The target is a CHC2 zinc finger domain-containing protein from Streptosporangiaceae, possibly a single domain of it.

Target sequence: MTDNEWETTSFPQYTDQQEAEIIRRSPIVDVARDLGITVADRGDGNFTGVCPWCQPSDFVIYSDEGNWICYGCSESGRDVLILVCKVRELWRADAIQWLEQRLNRQASQ

Starting binder sequence: NRELMRRIRAMRKEMRKADADEARRLFAEYKAWLDEHLASPALAPYREHLIKELEDILGSKLLAAEFLAEKGRGRRAQ

All structures and outcomes here are computational predictions, and none has been tested by experiment.

The first variant carries R12->H in helix 1 of the binder, where the arginine lies against target W91 and hydrogen-bonds to the backbone of target L90. It scores below the starting design, which remains the reference. The model cannot place this variant reliably. Histidine is shorter and mostly uncharged, so it may be a poor stand-in for a long arginine lying along the tryptophan ring.

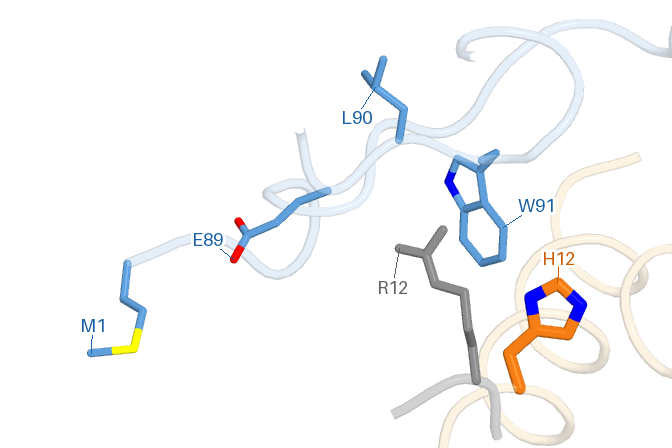
R12->H near target E89, L90 and W91, with the old side chain in gray, the new one in orange and target residues in blue. Dashes in these pictures mark polar contacts in a single prediction; the text follows the consensus of the predictions, so the two can differ.

E53->L replaces a helix 3 glutamate that rests on target W91 and R92 and hydrogen-bonds to the latter's backbone. The substitution is computed to be strongly unfavorable, and no dependable complex emerges. Leucine could supply nonpolar packing but cannot accept a hydrogen bond, which suggests that this site needs the carboxylate.

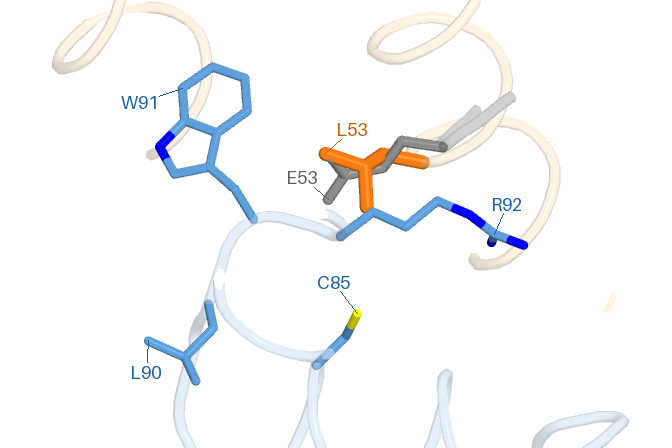
E53->L with target C85, L90, W91 and R92.

The neighboring substitution, K52->Y, removes a lysine that forms a salt bridge with target D16 while touching the like-charged target R92. This variant scores far below the reference. Its binding mode is uncertain, but losing the attraction to D16 plausibly costs more than is gained by relieving repulsion from R92.

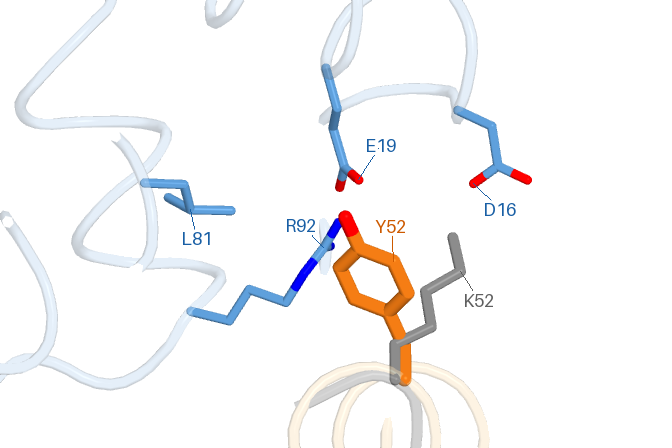
K52->Y, superposed on the reference pose, with target D16, E19 and R92.

In helix 1, I8->V shortens a side chain that contacts target W91. The variant scores level with the reference and is not kept. Valine still reaches the tryptophan, so the missing methyl group seems to matter little. Elsewhere, binder R12 loses its hydrogen bond, binder R16 leaves target K86 and binder L50 leaves target W91, all without a net penalty.

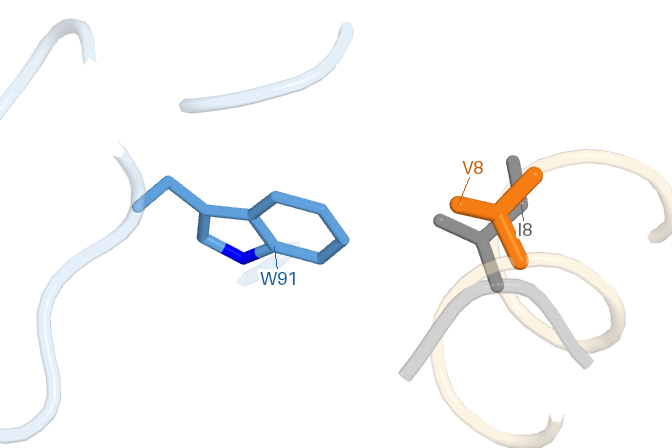
I8->V beside target W91.

A64->L enlarges a helix 3 alanine that only grazes target I69 and S76. The result falls far below the reference, with no well-defined pose. A small residue with little contact need not mark an empty pocket: the helix may pass too close to the target strands here to admit leucine.

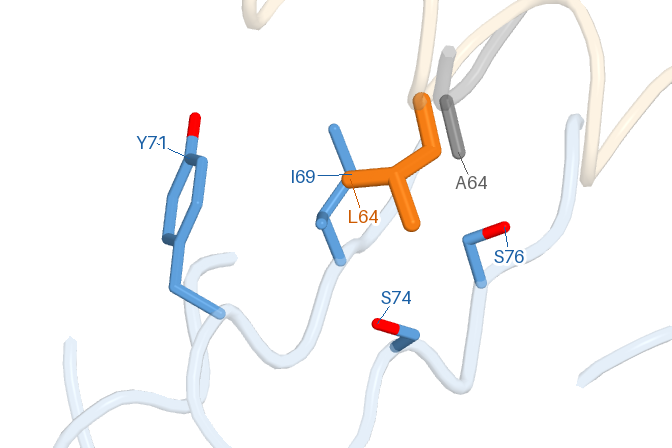
A64->L with target I69, Y71, S74 and S76.

M5->W puts a large aromatic ring in place of a helix 1 methionine that leans on target W91. The computed effect is neutral, and the reference stands. The new ring lies against target W6 and T9 instead, while binder R16 loses contact with target K86. One patch of packing appears to have been traded for another of similar value.

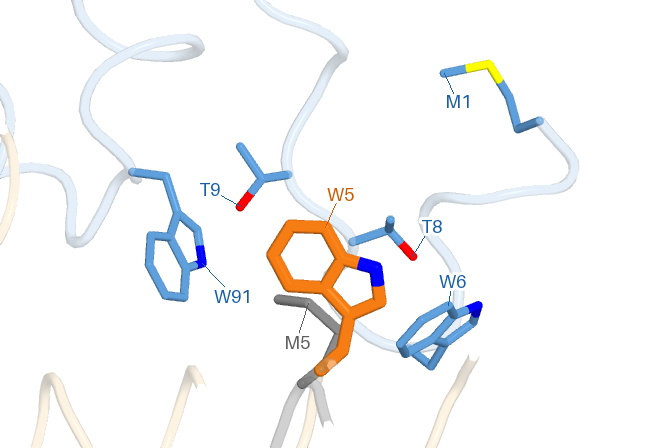
M5->W with target W6, T9 and W91.

A64->Q offers a polar side chain at the alanine that brushes target I69 and S76. It scores below the reference, though by less than the leucine variant, and its placement is again unreliable. Since both polar and nonpolar replacements are penalized, size is the likelier problem, with flexible glutamine perhaps easier to accommodate.

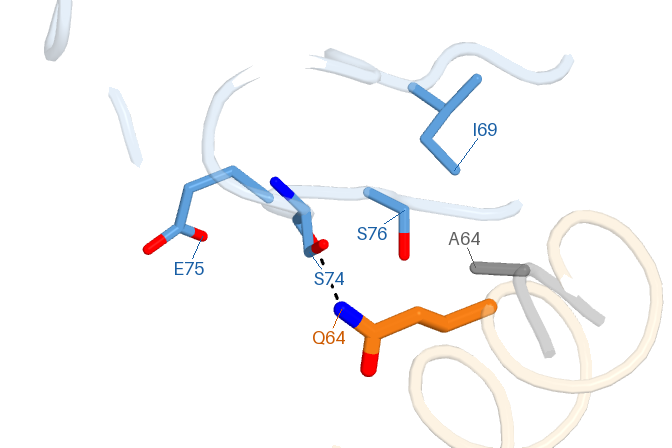
A64->Q with target I69, S74, E75 and S76.

R16->F changes the helix 1 arginine that sits against target K86. This is computed to be highly unfavorable and leaves the docking unresolved. Loss of the K86 contact does not explain the result, because I8->V and M5->W shed it at no net cost. The rigid, nonpolar ring itself may fit poorly.

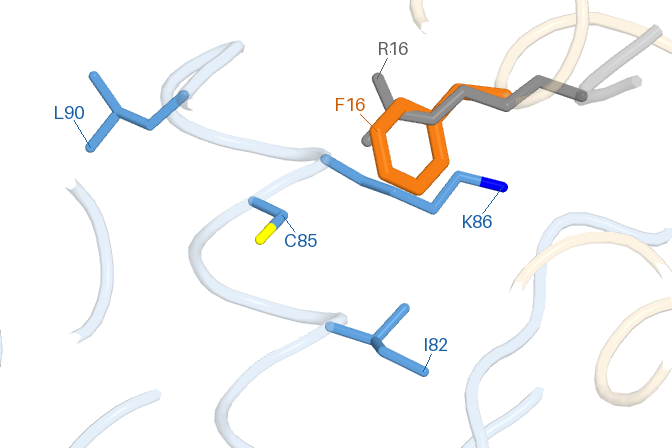
R16->F with target I82, C85, K86 and L90.

K52->R/L63->I combines two conservative substitutions in helix 3, at the lysine paired with target D16 and the leucine resting on target R78. The variant scores far below the reference and yields no trustworthy pose. Arginine could crowd target R92, and β-branched isoleucine suits a helix less well than leucine, but the two effects cannot be separated.

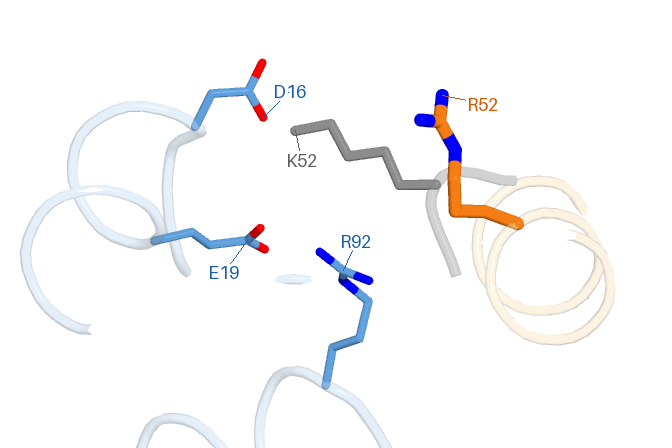
The K52->R substitution with target D16, E19 and R92.

P45->M alters a helix 3 proline in marginal contact with target P12. The variant scores about the same as the reference and is set aside. Methionine only skims target F11, so its extra length apparently finds little to pack against. Binder R12 again loses its hydrogen bond, and binder R16 its contact with target K86.

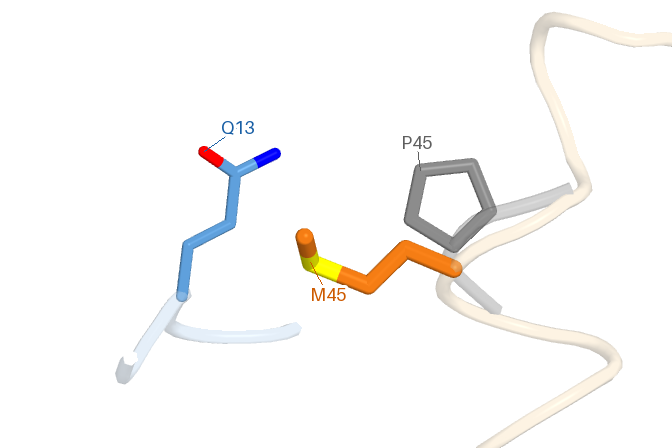
P45->M near target Q13.

L63->V/F67->A trims two helix 3 residues, which contact target R78 and N67, respectively. The pair is computed to be unfavorable, and the complex is poorly determined. Both substitutions remove nonpolar surface from the same face of the helix, a likely cost, although neither is tested alone.

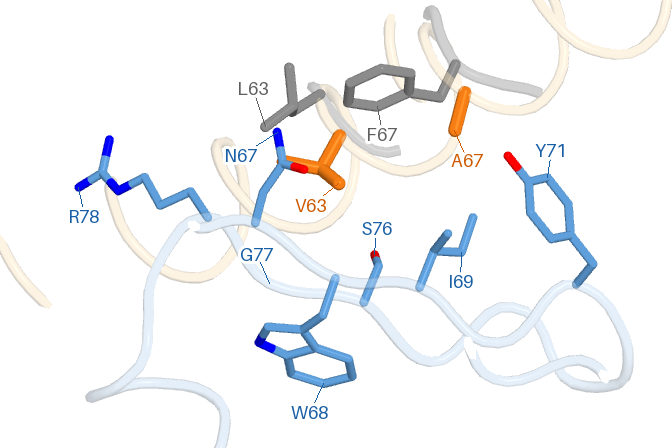
L63->V/F67->A with target N67, I69, Y71 and R78.

A77->P lies in the binder's C-terminal loop, at an alanine with no persistent target contact. This variant scores above the reference and takes its place. The proline makes only glancing contact with target Y62, and binder M5 shifts from target W91 to W6. So little new contact hardly explains the gain; proline may instead restrict the loop to conformations that suit the target.

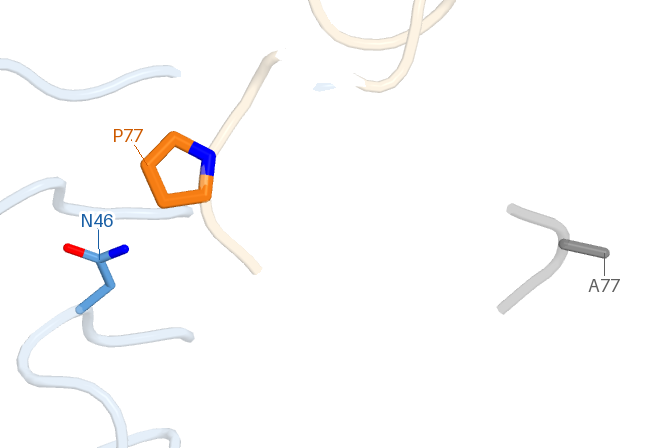
A77->P near target N46, with the earlier binder superposed on the variant's pose.

On this background, H49->Q/Q78->Y changes a helix 3 histidine that hydrogen-bonds to target E19 and the terminal glutamine, whose backbone hydrogen-bonds to target R42. The pair is computed to be favorable and becomes the reference. Q49 lightly touches target P12, R92 and A93, Y78 settles against target R42 and N46, and binder R12 gives up its hydrogen bond to target L90. The tyrosine ring may anchor the tail, but the gain cannot be assigned to either substitution alone.

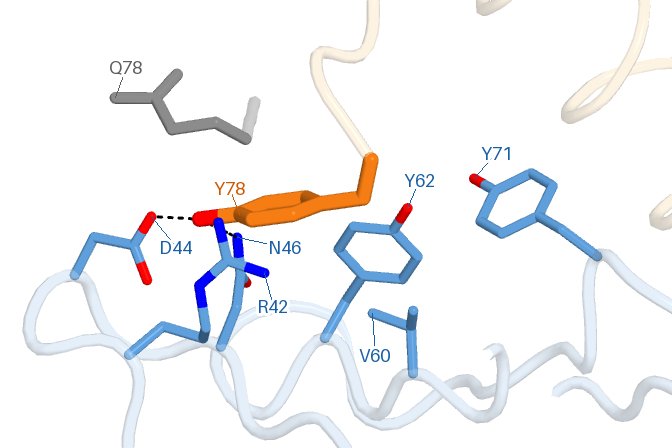
The Q78->Y substitution with target R42, D44 and N46, the earlier binder superposed on the variant's pose.

R76->Y exchanges a loop arginine that lies on target Y62 and forms a salt bridge with target E65. The variant scores far below the reference. The tyrosine keeps no stable contact with the target, and binder R9 loses its packing on target W91. Arginine probably suits this spot because it can both cover an aromatic ring and pair with a nearby carboxylate.

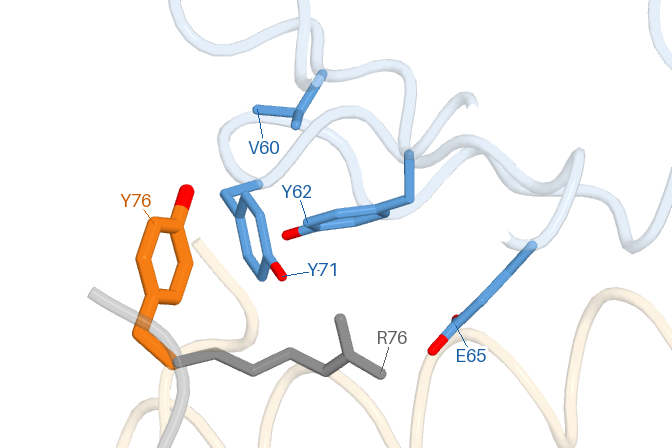
R76->Y with target V60, Y62, E65 and Y71.

L43->Y, in helix 3, replaces a leucine that does not consistently reach the target. It scores above the reference and is carried forward. The tyrosine packs against target W6, and binder P45 now rests on target P12. The longer aromatic side chain seems to span a gap that leucine leaves open, extending the interface toward the target's N-terminus.

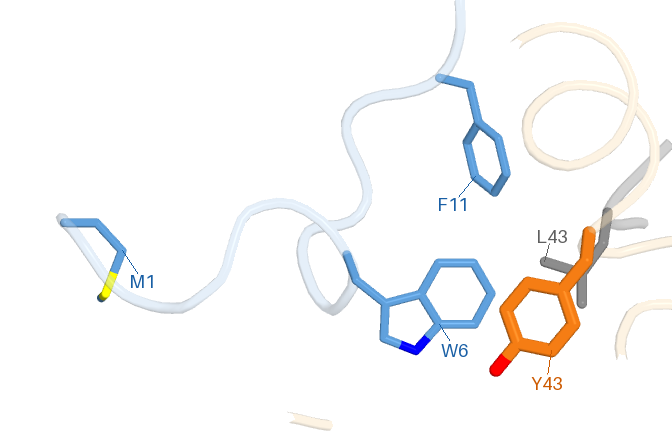
L43->Y with target M1, W6 and F11.

R12->Y/E53->K changes two residues that contact target W91, of which the glutamate also touches target R92 and hydrogen-bonds to its backbone. The combination is computed to be strongly unfavorable, with no credible docking. Lysine cannot accept that hydrogen bond and would bring a positive charge near R92. This fits the E53->L result, but position 12 has also proved sensitive, so either substitution could contribute.

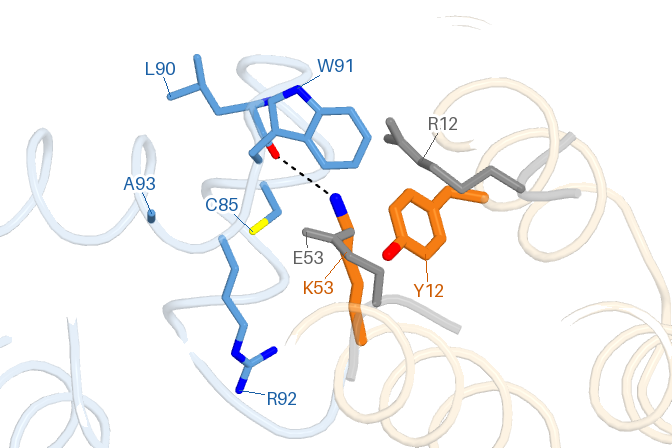
R12->Y/E53->K with target L90, W91, R92 and A93.

Y78->W enlarges the terminal tyrosine, which in the current reference packs against target R42, N46 and T48 and hydrogen-bonds to target D44. This variant falls far below the reference. The tryptophan lies on target Y71 instead, and binder P45 loses contact with target P12. The original site apparently favors the size and hydroxyl group of tyrosine over aromatic bulk alone.

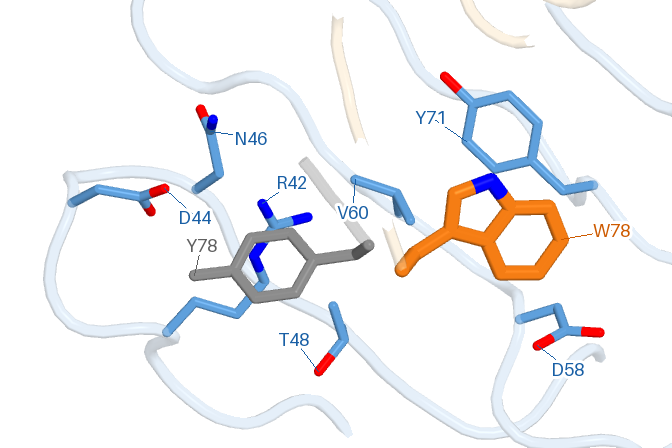
Y78->W with target R42, D44, N46, T48 and Y71.

I8->L/F67->Q alters the isoleucine on target W91 and a phenylalanine now nestled among target Y62, N67, I69 and Y71. It scores far below the reference, and its orientation on the target is undetermined. Replacing a ring with an amide in a largely nonpolar patch is the more obvious liability, but tolerance of valine at position 8 does not clear leucine.

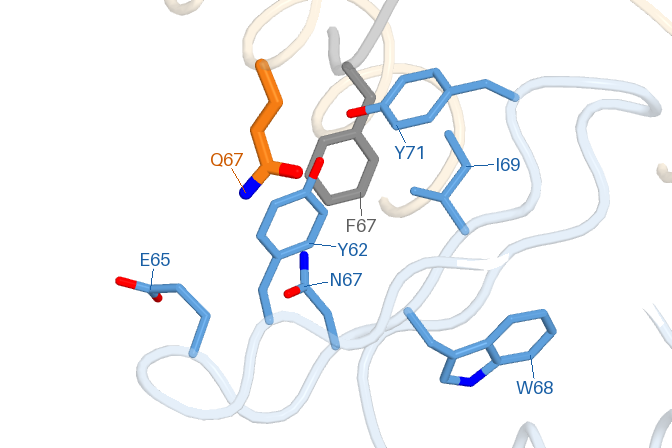
The F67->Q substitution with target Y62, N67, I69 and Y71.

S60->Y/F67->V changes the same phenylalanine along with a helix 3 serine that hydrogen-bonds with target S76, through the backbone of each partner. The computed effect is again strongly unfavorable, and no reliable pose is found. Tyrosine may be too large for so close an approach, and valine may underfill the phenylalanine's site; their shares are unknown.

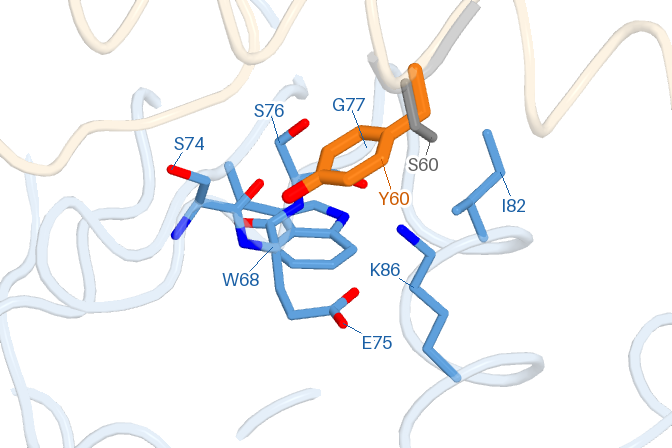
The S60->Y substitution, superposed on the reference pose, with target S76, G77 and I82.

The best design overall carries L43->Y/H49->Q/A77->P/Q78->Y. It scores far above the starting design, and its interface is predicted with confidence.

Final binder sequence: NRELMRRIRAMRKEMRKADADEARRLFAEYKAWLDEHLASPAYAPYREQLIKELEDILGSKLLAAEFLAEKGRGRRPY

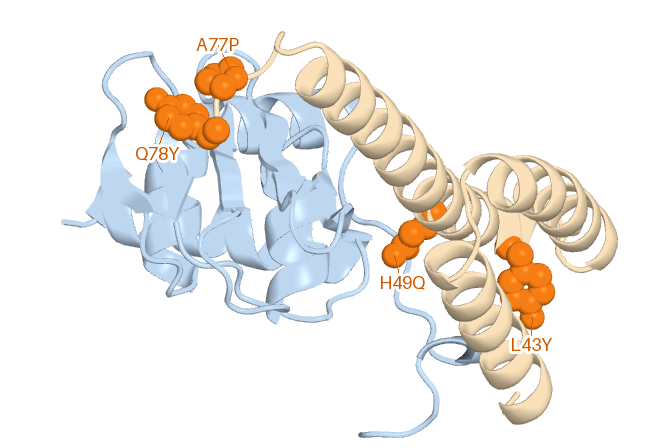
The final complex, with the target in pale blue, the binder in pale orange and side chains that differ from the start as orange spheres.

The predictions favor a binder whose helix 3 presents polar and charged groups around target R92. Binder E53 hydrogen-bonds to that residue's backbone, binder D56 pairs with its side chain, and binder K52 forms salt bridges with target D16 and E19. Beside them, binder I8 and R12 cover target W91, with valine also tolerated at position 8. Farther along helix 3, the models favor small residues at 60 and 64, leucine at 63 against target G77 and R78, and phenylalanine at 67 against target Y62, I69 and Y71. The evidence for positions 60, 63 and 67 comes from modelled contacts and paired substitutions only.

The computed gains involve the edges of the interface. Tyrosine at 43 reaches target W6, and proline at 77 lies on target Y62, where its backbone also forms a hydrogen bond in the final model. Tyrosine at 78, introduced together with Q49, sits among target R42, D44, N46 and T48. Binder R76 holds the same loop against target Y62 and E65. Positions 5 and 45 accept the substitutions tried without benefit.

The predictions argue against removing the charges at 52, 53 or 76, placing a ring at 12 or 16, enlarging 64, shrinking 67, or exchanging the terminal tyrosine for tryptophan.